# Shaping a minibinder against a phage tail assembly chaperone

The target is a phage tail assembly chaperone protein (E, or 41 or 14) from Pseudomonadota, and the sequence here may be one domain of it.

Target sequence: MTMTIKLREPVQINGATVGVLHLRRPKVRDLEAIDKVAGETAKTVALIANLAEWTPDQVRELDAADFAAASKAVAEMLGNG

The starting minibinder, 75 residues long: MNYTKEEKELIEKLANEAYEFSIEQFGFTDSDILEKAQKIAIQKVIEKGLKNKLQISFFIHGAFIEAVLELEAKS

In silico complex, binder last:
């Protein structure tokens, strides 16, 4: 199951205003990519970036409440096994 | 494995408690103290029998951020 999050605060992605964050289901390579990242926030930024196909800097532009919602959505996707 | 509603509420409660504990013990100081509080909350959830550590970590992190935002809005 993929997740779609409606953003409280739209962000600019490649010059376009984006009001939704689409997250695909995590793959093992996504989990490997964050394994060496230190810090819970940095791991979350990196994983969401991979799942949304955004850069980490674009993820850092999210409103904090939208980022929290995205983190919880990732947790739900990891439980569908 | 999806968490039940009760399990999600427990995770959110523990994240809030870890944040409040961090404020009481160390003051509102730096990210290292807050990071430790998140790890304590994750360990407590694991000890209550919730199994998927990676899933727990992301859920606690989101709940912790929401708790911080909620408390800041009340001050």
């Amino acid at each position: 199951m993929t997740m779609t999050i409606k953003l409280r605060e739209p962000v600019q992605i490649n010059g376009a205003t984006v009001g939704v964050l689409h997250l695909r289901r995590p793959k093992v390579r996504d989990l490997e990519a964050i394994d060496k990242v230190a810090g819970e926030t940095a791991k979350t930024v990196a994983l969401i970036a991979n799942l949304a196909e955004w850069t980490p800097d674009q993820v850092r532009e999210l409103d904090a409440a939208d980022f929290a919602a995205a983190s919880k959505a990732v947790a739900e996707m990891l439980g569908n096994g | 494995m999806n968490y039940t509603k009760e399990e999600k509420e427990l995770i959110e409660k523990l994240a809030n408690e870890a944040y409040e504990f961090s404020i009481e013990q160390f003051g509102f100081t730096d990210s290292d103290i807050l990071e430790k509080a998140q790890k304590i909350a994750i360990q407590k959830v694991i000890e209550k029998g919730l199994k998927n550590k990676l899933q727990i970590s992301f859920f606690i992190h989101g709940a912790f951020i929401e708790a911080v935002l909620e408390l800041e809005a009340k001050s």

The site is mostly helical. It includes hydrophobic target residues such as I34, V45, F67, V74 and L78, several alanines, the polar T41, T44 and S71, and the charged E40, R60 and K72.

All structures and changes in binding described here are computed, not measured. Each mutant is made from the current lead, the best design so far, and compared with it. Swaps are always in the binder, and target residues are labelled as such.

## The binder's first two helices

The first mutant, K8Q/E12R, removes a positive charge and reverses a negative one on helix 1. The starting design has no reliable placement on the target, so its residues have no contacts to assign. K8Q/E12R is likely a setback for predicted binding. The mutant cannot be placed reliably either, leaving the cause open.

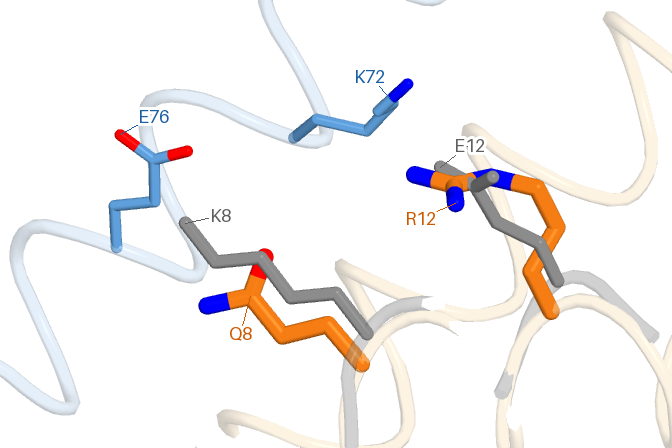
K8Q/E12R is shown with target K72 and E76, with old side chains in gray, new ones in orange and target residues in blue. Each close-up shows one of several predicted models, with close polar atoms joined by dashes; the description keeps to bonds found in a majority of the models.

Q38A trims a helix 2 glutamine, whose partners are unknown, to a methyl group. Predicted binding goes down. Alanine generally suits a helix, but the pose remains uncertain and offers no explanation.

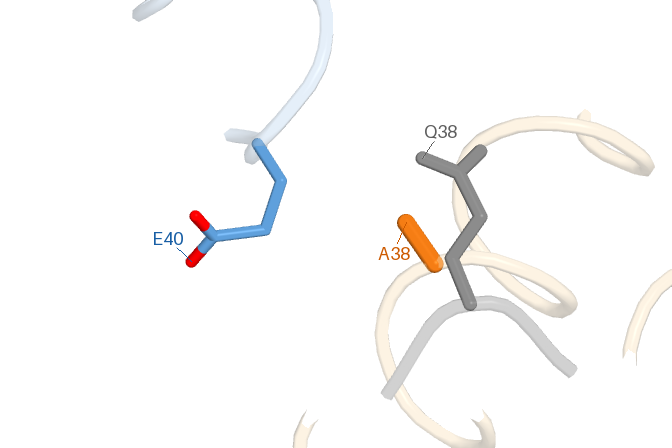
Q38A is shown with target E40.

K8V replaces the helix 1 lysine, again without assigned contacts, with a branched hydrophobic residue. Judged against the current lead, it diminishes modelled binding. No dependable pose emerges; valine's modest helix propensity is one possible cost.

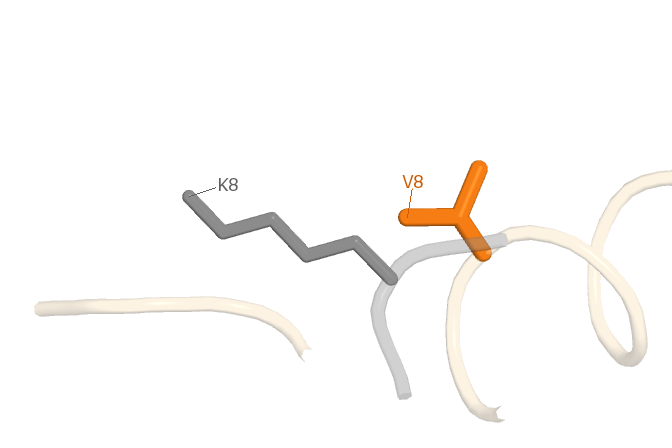
K8V is shown with the old binder laid onto the new pose and no target residue close enough to draw.

## Helix 3 and the surrounding scaffold

F58M/A63Q exchanges a ring for a flexible chain and an alanine for a larger polar residue, both on helix 3 and without known partners. In our computational screen, the pair is predicted to weaken binding. Placement stays uncertain, and the two effects cannot be separated.

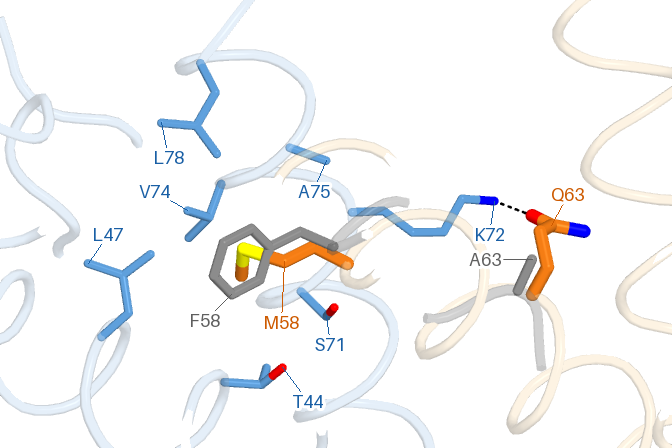
F58M/A63Q is shown with target residues including T44, L47, S71, K72 and L78.

M1K puts a charged side chain in the binder's N-terminal loop, where methionine has no established contact. This mutant is expected to associate about as readily as the current lead. Its pose is also unsettled, and the swap is not kept.

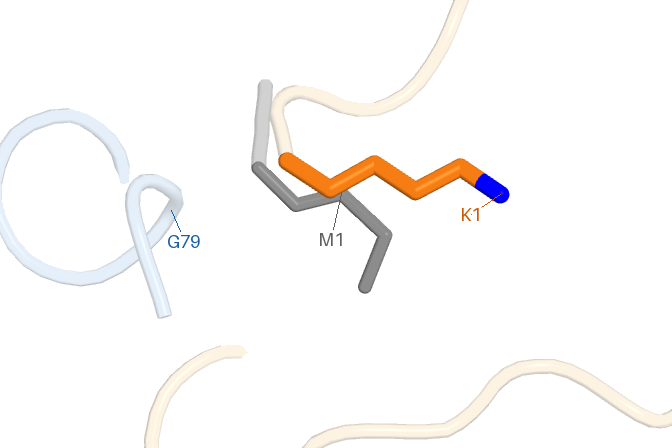
M1K is shown with target G79.

E35D/E66K shortens an acid on helix 2 and reverses a charge on helix 3. Neither glutamate has an identifiable partner. The pair is predicted to be a setback, and there is no trustworthy interface to show why.

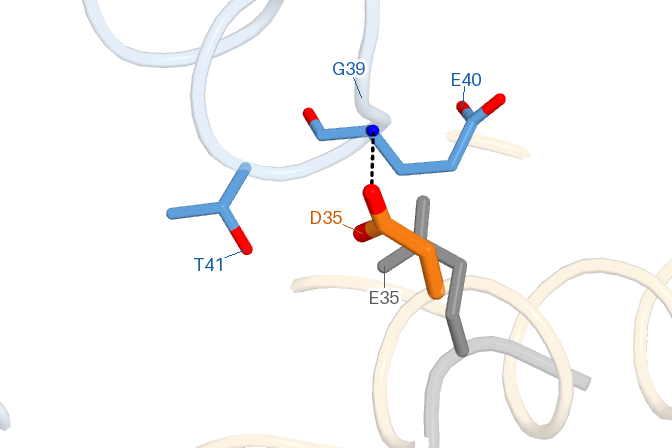
E35D is shown with target G39, E40 and T41.

F58Y/L69I adds a hydroxyl to one helix 3 side chain and moves the branch point of another, both with undetermined contacts. Computed binding falls. With the pose still in doubt, neither swap can be singled out.

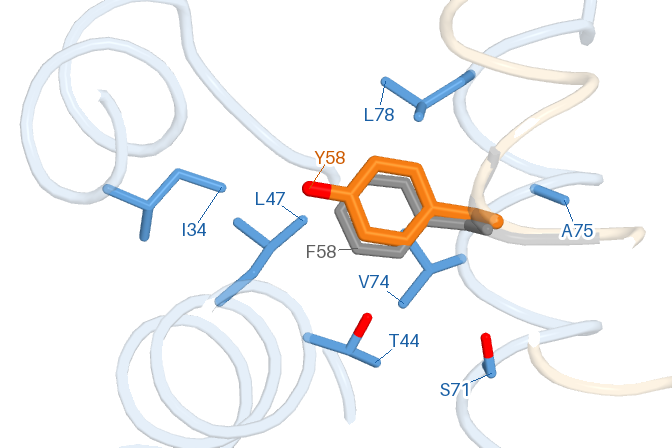
F58Y is shown with target residues including I34, T44, L47, V74 and L78.

## Along the face of helix 3

L69R turns that same leucine, its partners unknown, into a long, charged residue. Relative to the current lead, it reduces predicted binding. Losing a hydrophobic side chain may matter, though no reliable pose confirms this. The starting design remains the lead.

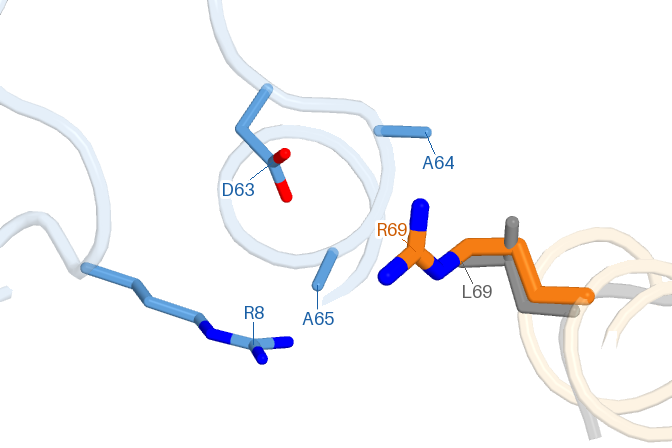
L69R is shown with target R8, D63, A64 and A65.

Q55Y/H61A adds a ring at one helix 3 position and removes one at another; neither old residue has assigned contacts. The pair is predicted to strengthen binding and becomes the current lead.

The binder now has a credible pose. Its Y55 lies against target A75, E76 and G79 and hydrogen-bonds to that glutamate, while its A61 just grazes target T44 and S71. Tyrosine may provide an anchor, or removing histidine may let the helix settle. This mutant alone cannot distinguish the two.

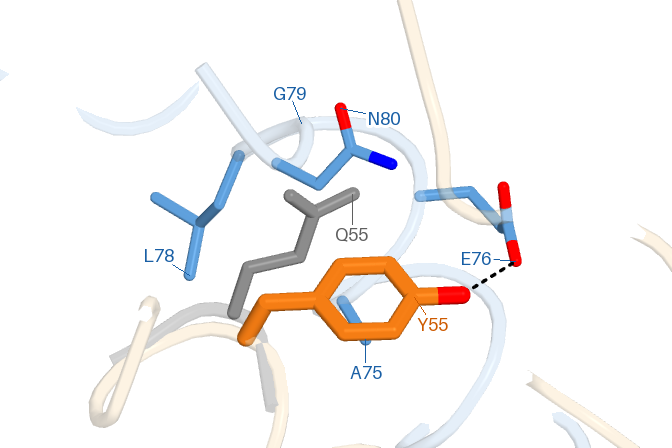
Q55Y is shown with target A75, E76, L78, G79 and N80.

E17R/F58L alters helices 1 and 3. Binder E17 has no persistent contact, whereas F58 rests on target T44, L47, V74, A75 and L78 and makes a backbone hydrogen bond to target S71. The mutant is expected to associate more readily than the current lead, and both swaps are carried forward.

Binder L58 keeps all those contacts except target L78, and binder R17 brushes target E40 and T41. The pose shifts, bringing binder L14 onto target E40 and binder F21 onto target T41 and V45. Binder K8 and E12 lose their respective salt bridges to target E76 and K72, and binder E35 leaves target G39. The new helix 1 packing plausibly outweighs these losses, though either swap could be responsible.

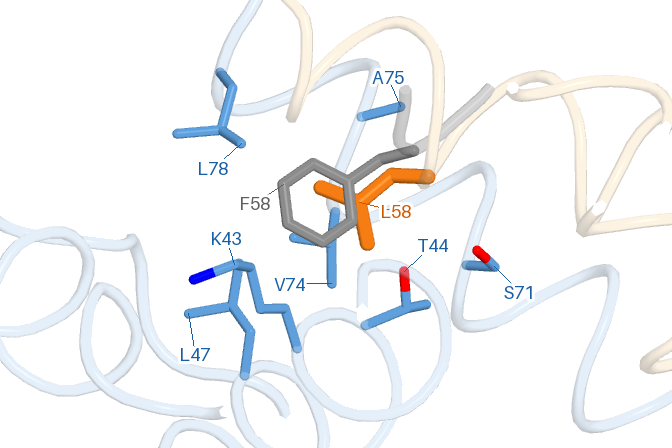
F58L is shown with target residues including T44, L47, S71, V74 and A75.

K48E/G62A reverses a helix 2 charge and adds a methyl group to helix 3. Binder K48 only skims target E76, as binder G62 does target A68, S71 and K72. By prediction, the pair is likely a wash, and it is not kept.

Binder E48 has no steady partner, while A62 sits against target A68 and K72. Binder F26 gains contact with target D63, and binder F28 with target A64. The charge reversal may offset this packing, or the added contacts may be worth little.

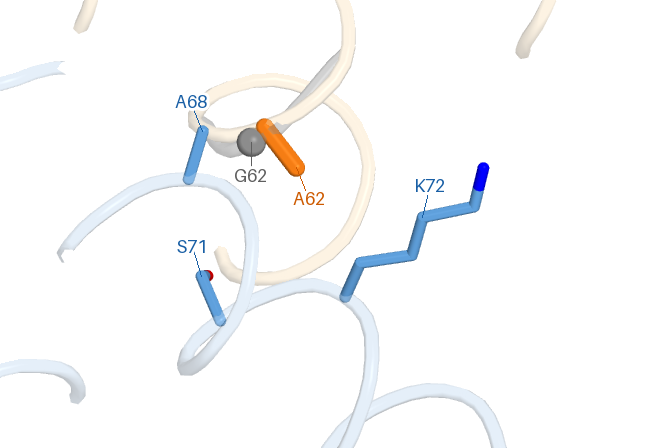
G62A is shown with target A68, S71 and K72.

S57T/E66M changes a serine in light contact with target E40 and T44, and a glutamate that forms a salt bridge with target K72. Predicted binding drops, so the lead stands. Binder T57 now packs against target E40, and binder M66 against target A68. Neutral methionine cannot replace the charge pair, a plausible cost, although threonine may contribute too.

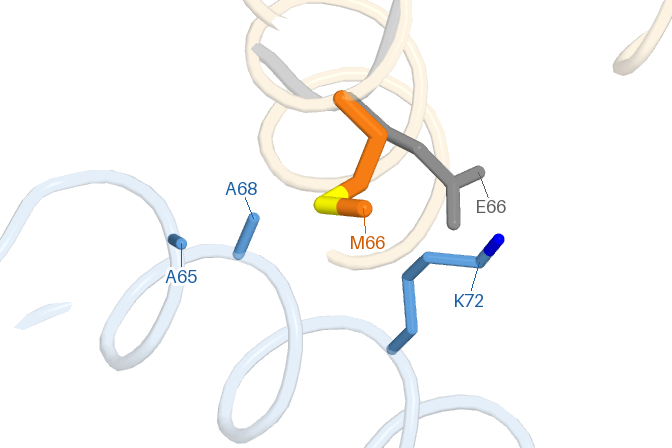
E66M is shown with target A65, A68 and K72.

## The flanks of the site

L14S/F28Y makes two binder residues more polar. L14, on helix 1, leans on target E40, while the loop residue F28 scarcely reaches target A64. Judged against the current lead, the pair greatly diminishes modelled binding.

Binder S14 has no lasting contact, and Y28 remains as marginal as the phenylalanine. Target E40 also loses packing from binder K53, though it gains some from binder R17. The contacts point toward L14S, without isolating it: serine is probably too short to cover the glutamate's nonpolar stem.

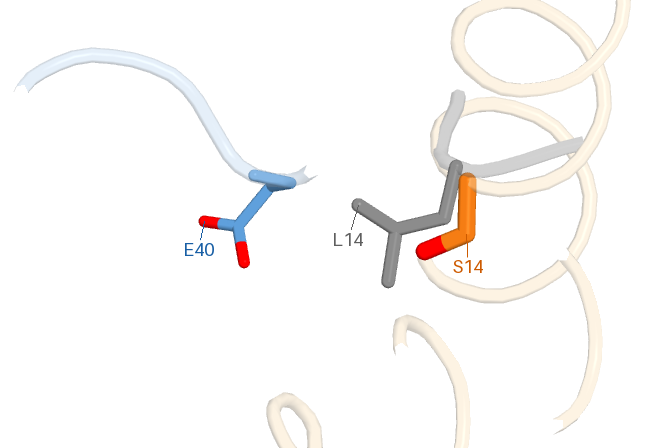
L14S is shown with target E40.

Y55Q restores the original glutamine in place of a tyrosine that, in the current lead, rests on target L78 and G79. The swap is predicted to strengthen binding greatly, and this mutant becomes the lead.

Binder Q55 packs against target A75 and hydrogen-bonds to its backbone, while binder L54 gains contact with target L47. Near the end of a target helix, backbone carbonyls can be available to a slim amide, which may explain the preference. In hindsight, H61A probably drove the earlier gain, although the pose has shifted since. A successful pair can carry a swap that is better undone.

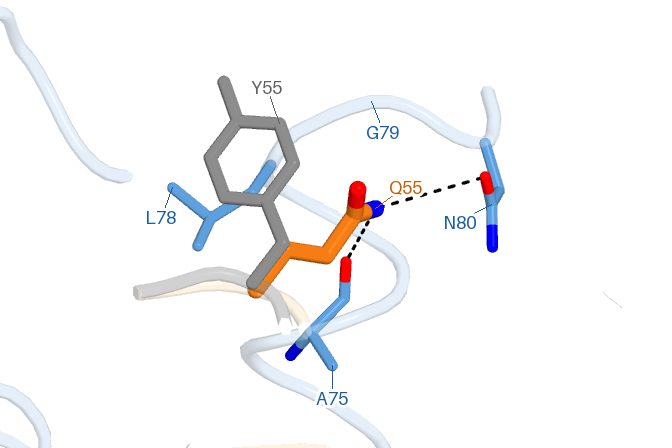
Y55Q is shown with target A75, L78, G79 and N80.

R17H/F28E changes two binder residues with only glancing contacts, the arginine with target T41 and the phenylalanine with target A64. The mutant is expected to associate far less readily than the current lead.

Binder H17 settles against target E40, and binder E28 has no steady partner. Between them in sequence, binder Q25 loses its packing and hydrogen bonds to target R60, including the one to the backbone. Loosening this attachment may explain the drop, but either swap could cause it.

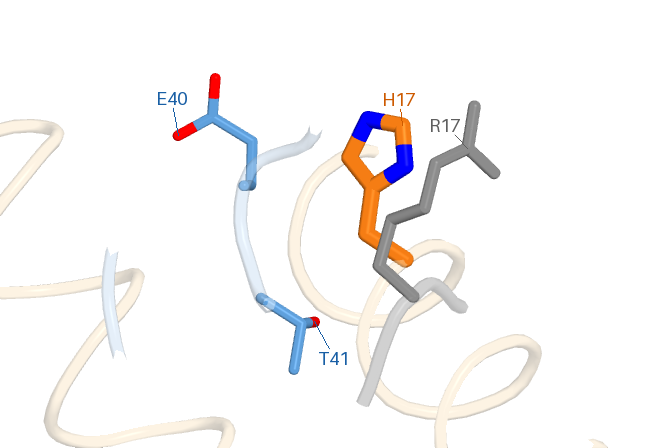
R17H is shown with target E40 and T41.

R17E/K74Q replaces two positive binder residues. R17 lightly touches target T41, and binder K74, on helix 3, has no persistent contact. The pair is predicted to be a large setback, and the binder can no longer be placed with confidence. A glutamate at position 17 might repel target E40, since charges act beyond touching distance. The old contacts alone do not explain so large an effect, and K74Q may share in it.

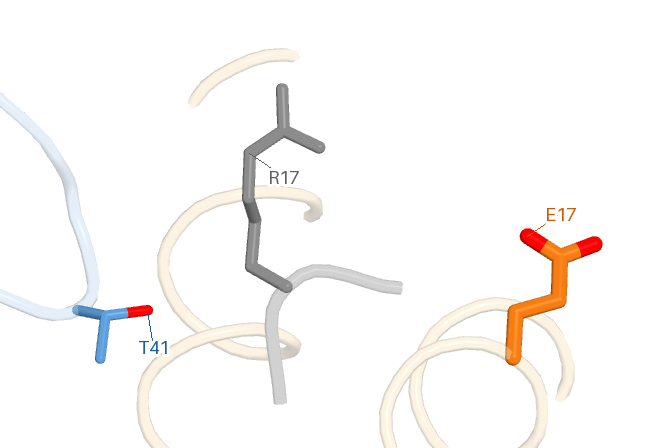
R17E is shown with target T41, with the mutant laid onto the earlier design's pose.

Q55W puts a large indole in place of the glutamine that contacts target A75 and bonds to its backbone. Computed binding goes down sharply. Binder W55 lies on target L78 and G79, as tyrosine did, the backbone hydrogen bond is gone, and binder L54 loses target L47. Both aromatics give the same pattern, suggesting that bulk here sacrifices a polar anchor and disturbs neighbouring packing.

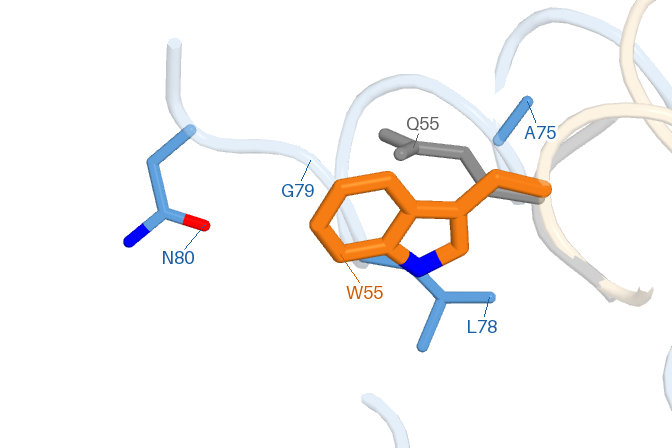
Q55W is shown with target A75, L78, G79 and N80.

## The target's hydrophobic surface

A61M lengthens a helix 3 side chain that only just reaches target F67 and S71. Compared with the current lead, it improves predicted binding and is carried forward. Binder M61 packs against target T41 and F67. Flexible, nonpolar methionine probably fills space that alanine leaves empty and that the original histidine, more rigid and polar, may have suited poorly.

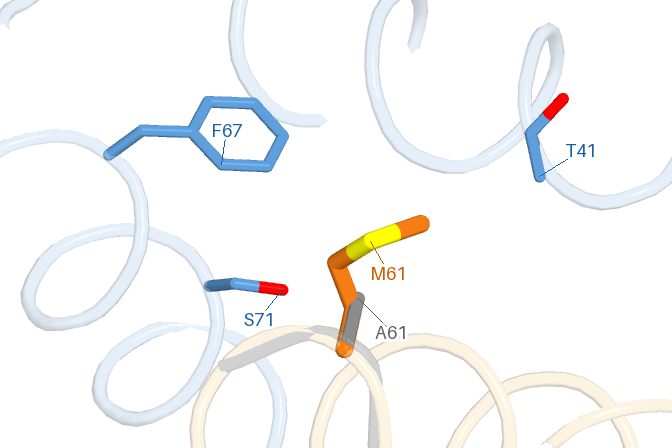
A61M is shown with target T41, F67 and S71.

F21L/L54F removes a ring from helix 1 and adds one to helix 3. Binder F21 covers target T41, V45 and F67, while binder L54 sits against target I34 and L78. In our computational screen, the pair is predicted to weaken binding greatly.

Binder L21 keeps target T41 and F67 but misses V45. Binder F54 meets target L31, I34 and D35 and leaves L78. Binder R17 and L58 gain packing on target E40 and L47, respectively, while binder K53 and M61 lose theirs on target E40 and T41. Both swaps preserve hydrophobicity, so shape is the likely problem, at either position or both.

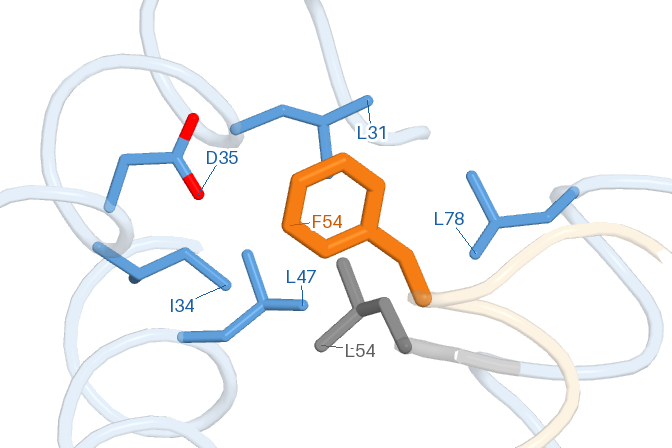
L54F is shown with target L31, I34, D35, L47 and L78.

## The interface as a whole

The overall best design is the lead produced by A61M. It differs from the start by E17R/F58L/H61M, has a confidently modelled interface, and is predicted to bind far better.

Final sequence: MNYTKEEKELIEKLANRAYEFSIEQFGFTDSDILEKAQKIAIQKVIEKGLKNKLQISLFIMGAFIEAVLELEAKS

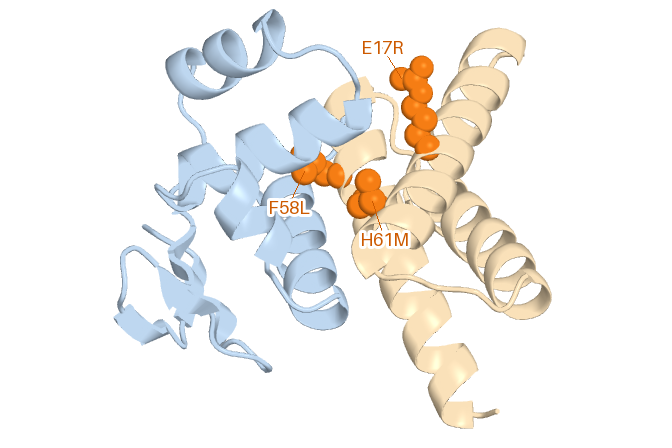
The final complex is shown with the target in pale blue, the binder in pale orange and the side chains that differ from the start as orange spheres.

The predictions favor a hydrophobic face on binder helix 3. It places leucine 54 against target I34 and L78, leucine 58 against target T44, V74 and A75, and methionine 61 against target T41 and F67. Binder F59 rests on target K72, while binder I65 and L69 cover the alanine-rich patch around target A64. Helix 1 supplies leucine 14 against target E40, an aromatic ring at 21 across target T41, V45 and F67, and another at 26 on target A64 and F67.

Around this face, the predictions favor well-placed polar groups. Binder Q55 hydrogen-bonds to the backbone of target A75 and G79, and binder Q25 to that of target R60. Binder K53 and E66 form salt bridges with target E40 and K72, respectively. Arginine appears preferable at binder position 17, although it is never tested alone.

The clearest thing to avoid in this pose is a bulky aromatic at binder position 55. With less certainty, because the evidence comes from paired swaps or unsettled poses, the predictions also disfavor a small polar residue at 14, an acid at 17, moving the ring from 21 to 54, losing the acid at 66, and arginine at 69.